Interviewer: The target is phosphocarrier protein HPr from Chlamydiia: MSIQSPMERCKAKGIFVVRNERGLHTRPSTEIVKCAAAFKSDVRLTYQKTEVNAKSLLGILMLAATRGSRISVTATGDDAQQAVETLLDLARNKFNINY

The starting binder is: DAAFLRLFEEVTQRFLARFAARQPPSPEGDRQLEVLARRFRDLRELAEGGGRREAFDELREFMELLAKEEGFSRPPAEFDRWLDRLAELVDADD

Here is the predicted structure of the unmutated complex.
Amino acid sequence: MSIQSPMERCKAKGIFVVRNERGLHTRPSTEIVKCAAAFKSDVRLTYQKTEVNAKSLLGILMLAATRGSRISVTATGDDAQQAVETLLDLARNKFNINY
Amino acid sequence: DAAFLRLFEEVTQRFLARFAARQPPSPEGDRQLEVLARRFRDLRELAEGGGRREAFDELREFMELLAKEEGFSRPPAEFDRWLDRLAELVDADD
């Protein structure tokens, strides 16, 4: 069994592209917060050199991300990998929004 | 319908005013208000495009989450009445 350093196993990252026509408007932003809040990890979103807490609705809105924006996700904590994977899956499904 | 949209605008403007009044004026607060106002305008446009139910549901959940994050007490009964009135107008014939 191979053992990674605790720091490397406790960090995860990913990238998603905003597919929603109106960008990260109120509904995708609330869905991000709800998803991220379910995990104990510190989850961060980065866009255009601005990094925000994924558990802060106001922070996410301040990204002003539009359709096509590439958002970097980083997470640190015991559930970091699951947090990133779940967020990326949610984004792939347009945050369960039909518009 | 003009009735839904007028009330929607009134509710969101009163929310913004209350949000602004809970903080001292600051450049960061002004930026936050501008961002919030833009998001409310996006919801209004969604409602104008036939998505009144969606716009109302998003507004309700958004206001609840933001109030919790910013430490608002449970919204006053006034907000509850406005949200109830908006809910009535979601399906109303304009």

Designer: Every structure and effect on binding here is a computed estimate, presumably reasonable but not measured.

Interviewer: What does the first replacement, V35T, do to the binder?

Designer: It gives a predicted loss. V35, on helix 2, rests against target L61 and M62. Threonine trades a methyl for a hydroxyl, which may cost hydrophobic contact in this background, but the variant has no reliable pose to check.

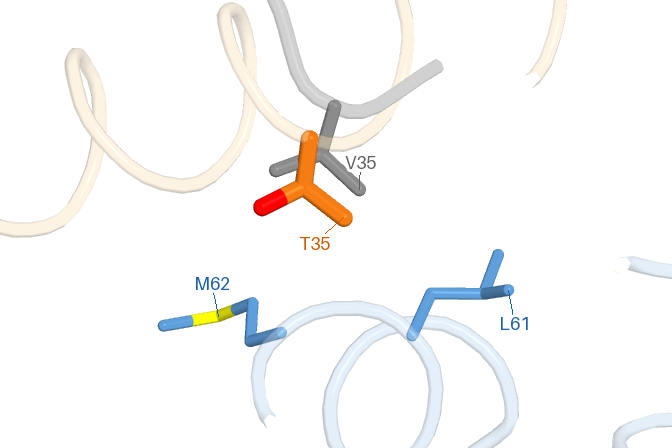
V35T beside target L61 and M62, with the old side chain gray, the new orange and target residues blue. These views use one predicted model apiece and draw its polar contacts as dashes; some don't hold up in repeat predictions, and the text doesn't count them.

Interviewer: And Q32R, on the same helix?

Designer: Also a predicted loss. Q32 lies against target L58. A long, charged arginine may suit that leucine poorly, though its placement is uncertain.

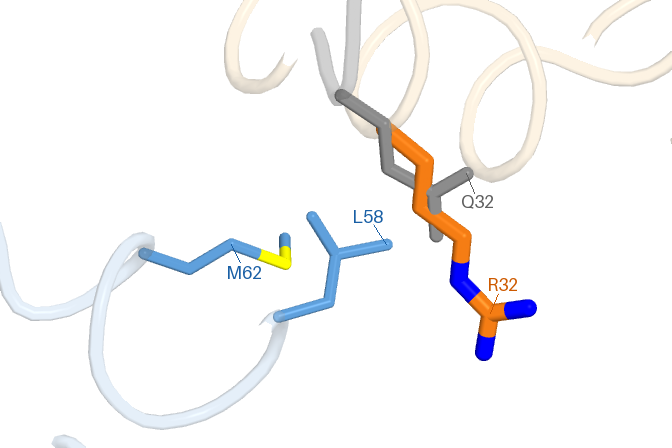
Q32R near target L58 and M62.

Interviewer: What if Q32R comes with L36I?

Designer: The pair brings a predicted loss, with no dependable pose. Both original residues touch target L58, and moving the branch point at binder position 36 doesn't rescue the arginine.

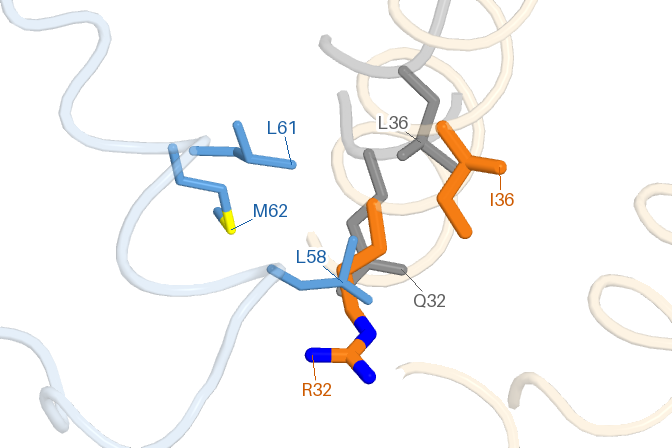
Q32R and L36I near target L58, L61 and M62.

Interviewer: How about F19M with E61D?

Designer: A loss is predicted. F19, on helix 1, grazes target L58. E61, on helix 3, forms salt bridges with target R27 and K34 but sits near the target's negative E31. The new contacts are unclear, so neither replacement can be singled out.

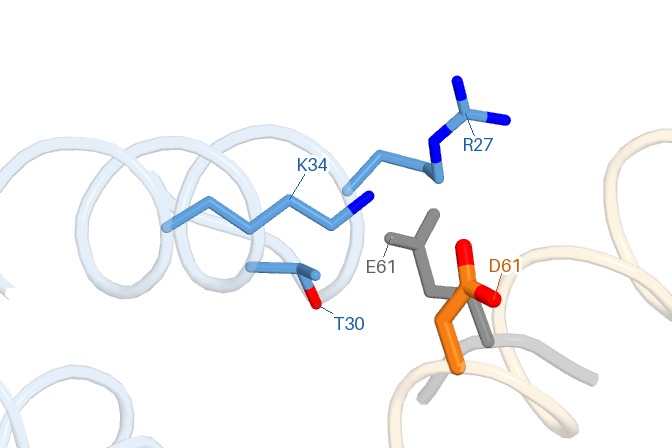
E61D near target R27, T30 and K34.

Interviewer: And E61D with E69N?

Designer: Another predicted loss, without a settled pose. E69, on helix 3, hydrogen-bonds to target S56 and the backbone of target L57. Shorter, neutral asparagine might miss those bonds, although both replacements could matter.

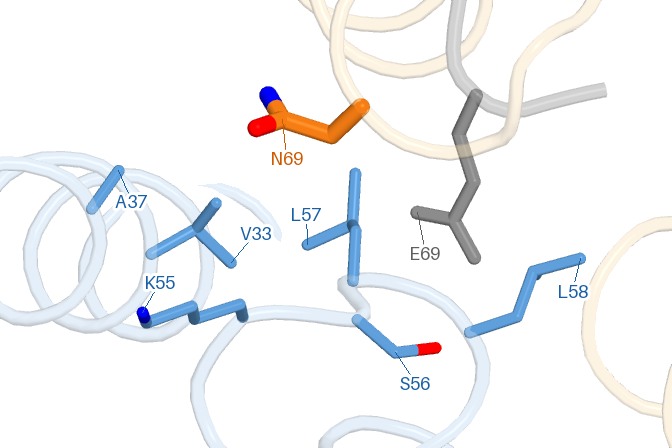
E69N near target S56, L57 and L58.

Interviewer: What about two tyrosines, E45Y and E58Y?

Designer: They yield a predicted loss. E45 pairs with target R22, and E58 hydrogen-bonds to target T26 and Y99. Bulky neutral rings plausibly disrupt this polar network, though they can't be placed reliably.

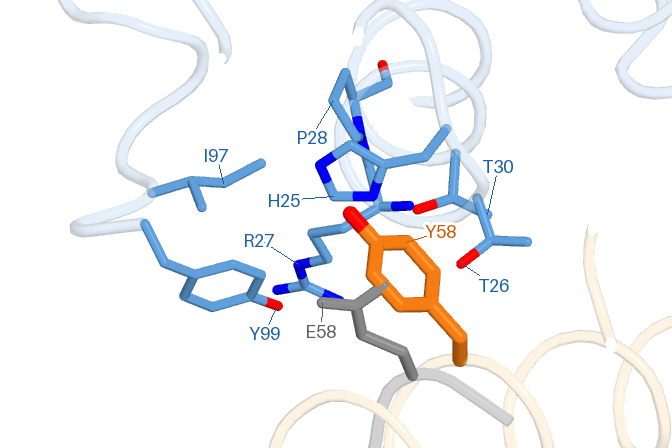
E58Y laid onto the earlier pose, near target T26, R27 and Y99.

Interviewer: And L46E with E54Y?

Designer: That round is a predicted loss, so the starting design remains the baseline. Both original residues lean on target Y99. Charging the leucine's position may spoil that packing, but the variant's arrangement is uncertain.

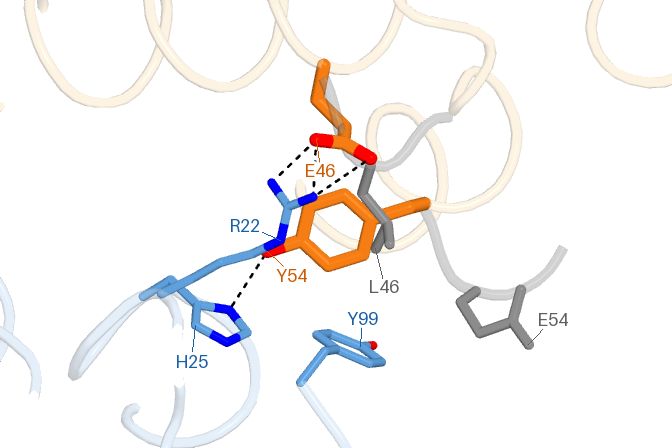
L46E and E54Y near target R22, H25 and Y99.

Interviewer: What does R39F do?

Designer: It gives a predicted gain and becomes the baseline. On helix 2, arginine touches target T26 and L61. Phenylalanine keeps both and adds target L24 and H25. A neutral ring probably fits this partly hydrophobic surface better.

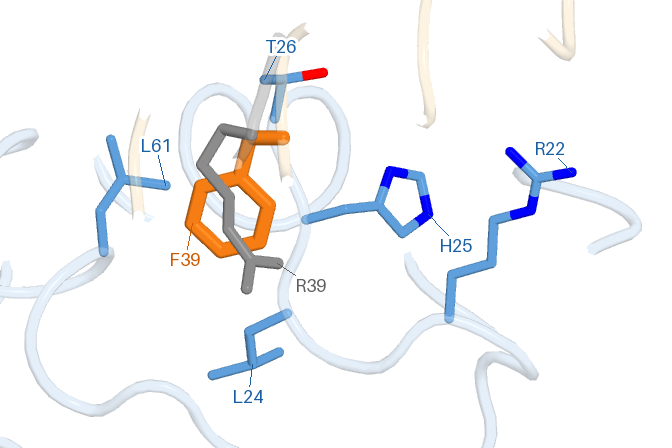
R39F among target L24, H25, T26 and L61.

Interviewer: And D42S, a turn along?

Designer: That is a large predicted loss, with no trustworthy pose. D42 holds target R22 through a salt bridge and a backbone hydrogen bond. Serine lacks the charge, which likely matters here.

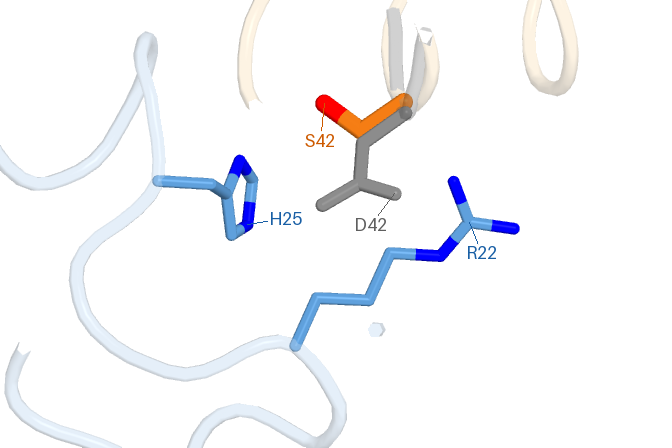
D42S laid onto the earlier pose, near target R22 and H25.

Interviewer: How does R38L with E69T fare?

Designer: It comes out as a predicted loss, its docking unresolved. R38 has no lasting target contact, whereas E69 bonds to target S56 and the backbone of target L57 and L58. Threonine's short reach is the likelier cause.

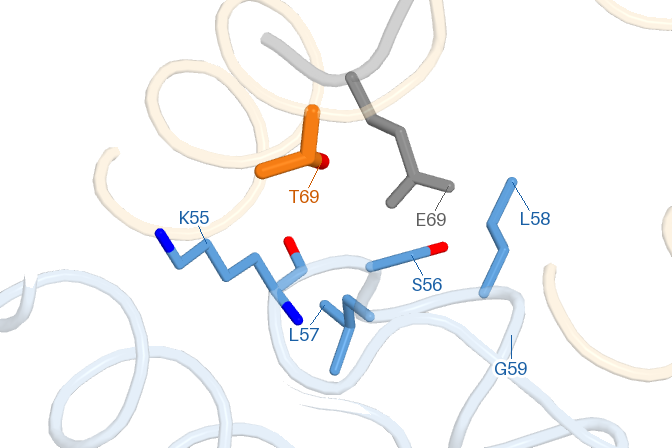
E69T near target S56, L57 and L58.

Interviewer: What about A20Q, on helix 1?

Designer: A predicted loss, though neither residue steadily touches the target. Elsewhere, binder E58 loses hydrogen bonds to target T26 and the R27 backbone, while binder F19 and L66 gain contact with target L58. The contacts don't explain how those shifts arise.

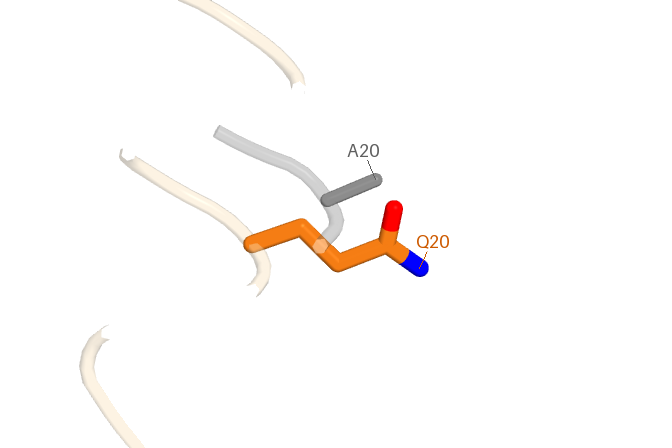
A20Q, with no target residue close enough to draw.

Interviewer: And E48A with E61D?

Designer: This is a predicted gain, and both carry forward. Binder position 48 makes no steady contact either way. In the baseline, E61 pairs with target K34 but lies near target E31. The shorter D61 bridges target R27 and K34 without that apparent repulsion, and binder F19 settles against target L58. Better charge pairing may help, but E48A could contribute.

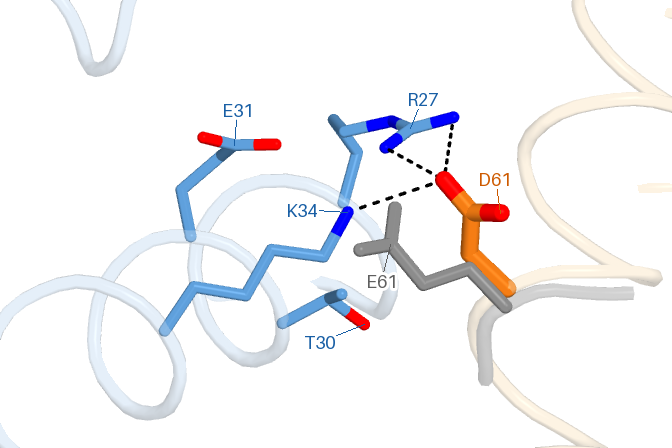
E61D near target R27, E31 and K34.

Interviewer: What does the same shortening do in E69D?

Designer: It causes a large predicted loss, leaving no reliable pose. The charge is unchanged, so glutamate's length seems necessary to reach target S56 and the backbone of target L57 and L58.

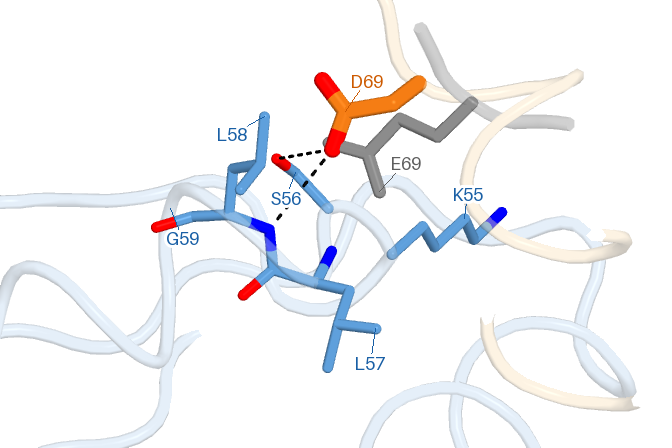
E69D near target S56, L57 and L58.

Interviewer: How about F39Y with L66K?

Designer: A large loss is predicted. F39 nestles against target H25, T26 and L61, while L66 brushes target L57 and L58. Either a hydroxyl or a charge could be unwelcome beside those leucines, but the new geometry is unknown.

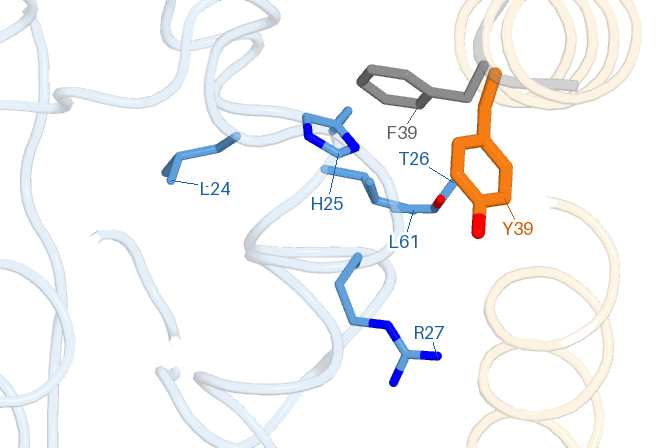
F39Y laid onto the earlier pose, near target H25, T26 and L61.

Interviewer: And T12V with D42E?

Designer: Together they make a predicted gain and join the baseline. Binder position 12 has no steady target contact before or after. By now D42 makes only a backbone hydrogen bond to target R22, and E42 merely skims target R22 and H25. The charge survives, but the contacts don't explain the gain.

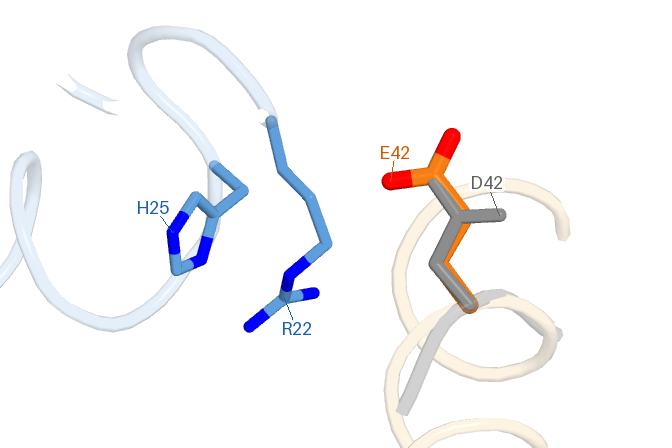
D42E near target R22 and H25.

Interviewer: What happens with F19L and F62N?

Designer: They bring a large predicted loss and an uncertain pose. F19 touches target L58, and F62, on helix 3, covers target T26, L57 and L61. Losing both rings, one to a small polar amide, probably strips away hydrophobic packing.

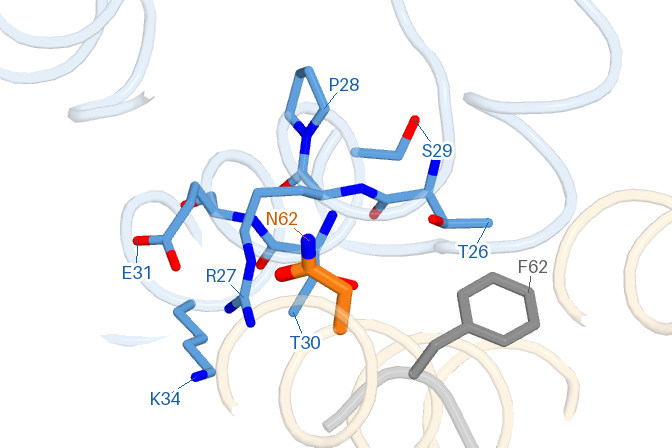
F62N laid onto the earlier pose, near target T26, R27 and T30.

Interviewer: What about V35T again, now with E58D?

Designer: The result is a large predicted gain and a new baseline. V35 touches only target M62 here, while T35 also reaches target L61. D58 gives up glutamate's bonds to target R22, T26 and the R27 backbone, but forms a salt bridge with R27 and keeps the hydrogen bond to target Y99.

Nearby, binder D61 adds packing against target R27, binder L65 exchanges target K34 for V33 and L57, and binder F39 leaves target T26. Since V35T alone is a predicted loss in the starting design, E58D or the changed background may make the difference.

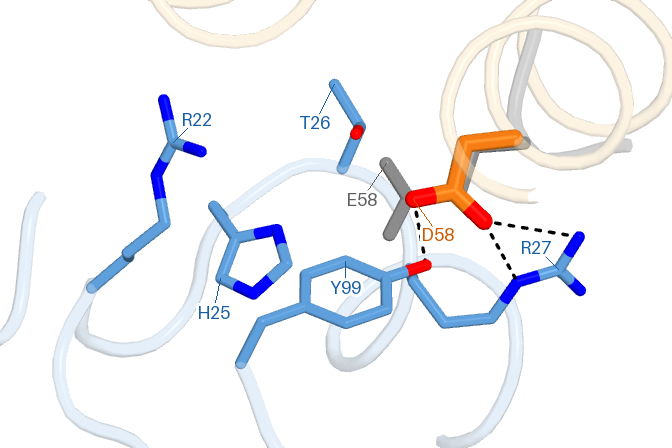
E58D near target R22, T26, R27 and Y99.

Interviewer: And F19P with D58K?

Designer: That round shows a large predicted loss, with no credible pose. Lysine puts a positive charge where aspartate pairs with target R27. Proline removes the ring touching target L58 and may distort helix 1. Either could be responsible.

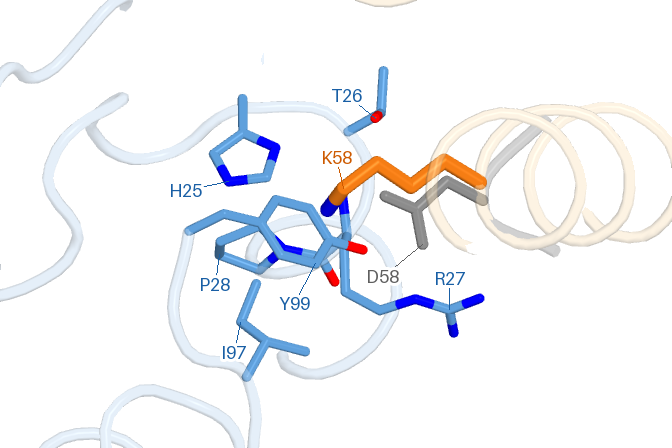
D58K laid onto the earlier pose, near target R27 and Y99.

Interviewer: How does L43F with D58L turn out?

Designer: As a large predicted loss, so the baseline stays. Leucine can't reproduce D58's salt bridge to target R27 or hydrogen bond to target Y99. L43 only grazes target R22 and T26, and a ring might crowd that spot, though no firm pose confirms it.

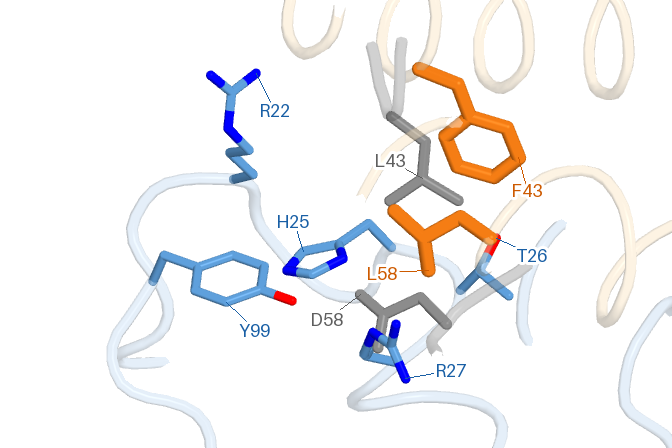
L43F and D58L near target R22, T26, R27 and Y99.

Interviewer: Which design is best overall?

Designer: The one carrying T12V, V35T, R39F, D42E, E48A, E58D and E61D, a large predicted gain over the start, with a confidently modelled interface: DAAFLRLFEEVVQRFLARFAARQPPSPEGDRQLETLARFFRELRELAAGGGRREAFDDLRDFMELLAKEEGFSRPPAEFDRWLDRLAELVDADD

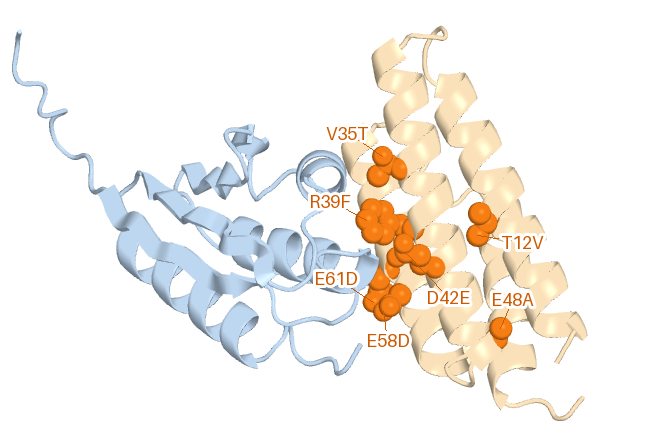
The final complex, with the target pale blue, the binder pale orange and changed side chains as orange spheres.

Interviewer: So what does this target want from a binder?

Designer: The predictions favor hydrophobic packing flanked by acids. Binder F19, L36, F39, F62 and L65, helped by Q32 and T35, cover the target's L57, L58, L61 and M62. Phenylalanine at binder position 39 is the one gain shown in isolation.

Acid length appears to matter too. Binder positions 58 and 61 favor aspartates facing target R27, though each arrives with another replacement. Position 69 favors the longer glutamate, reaching target S56 and the neighboring backbone, and position 42 an acid near target R22. Binder L46 and E54 rest against target Y99.

The predictions argue against shortening binder E69, removing the charge at 42 or putting arginine at 32. Less directly, paired replacements warn against neutral or positive residues at binder position 58 and more polar ones in place of F39 or F62.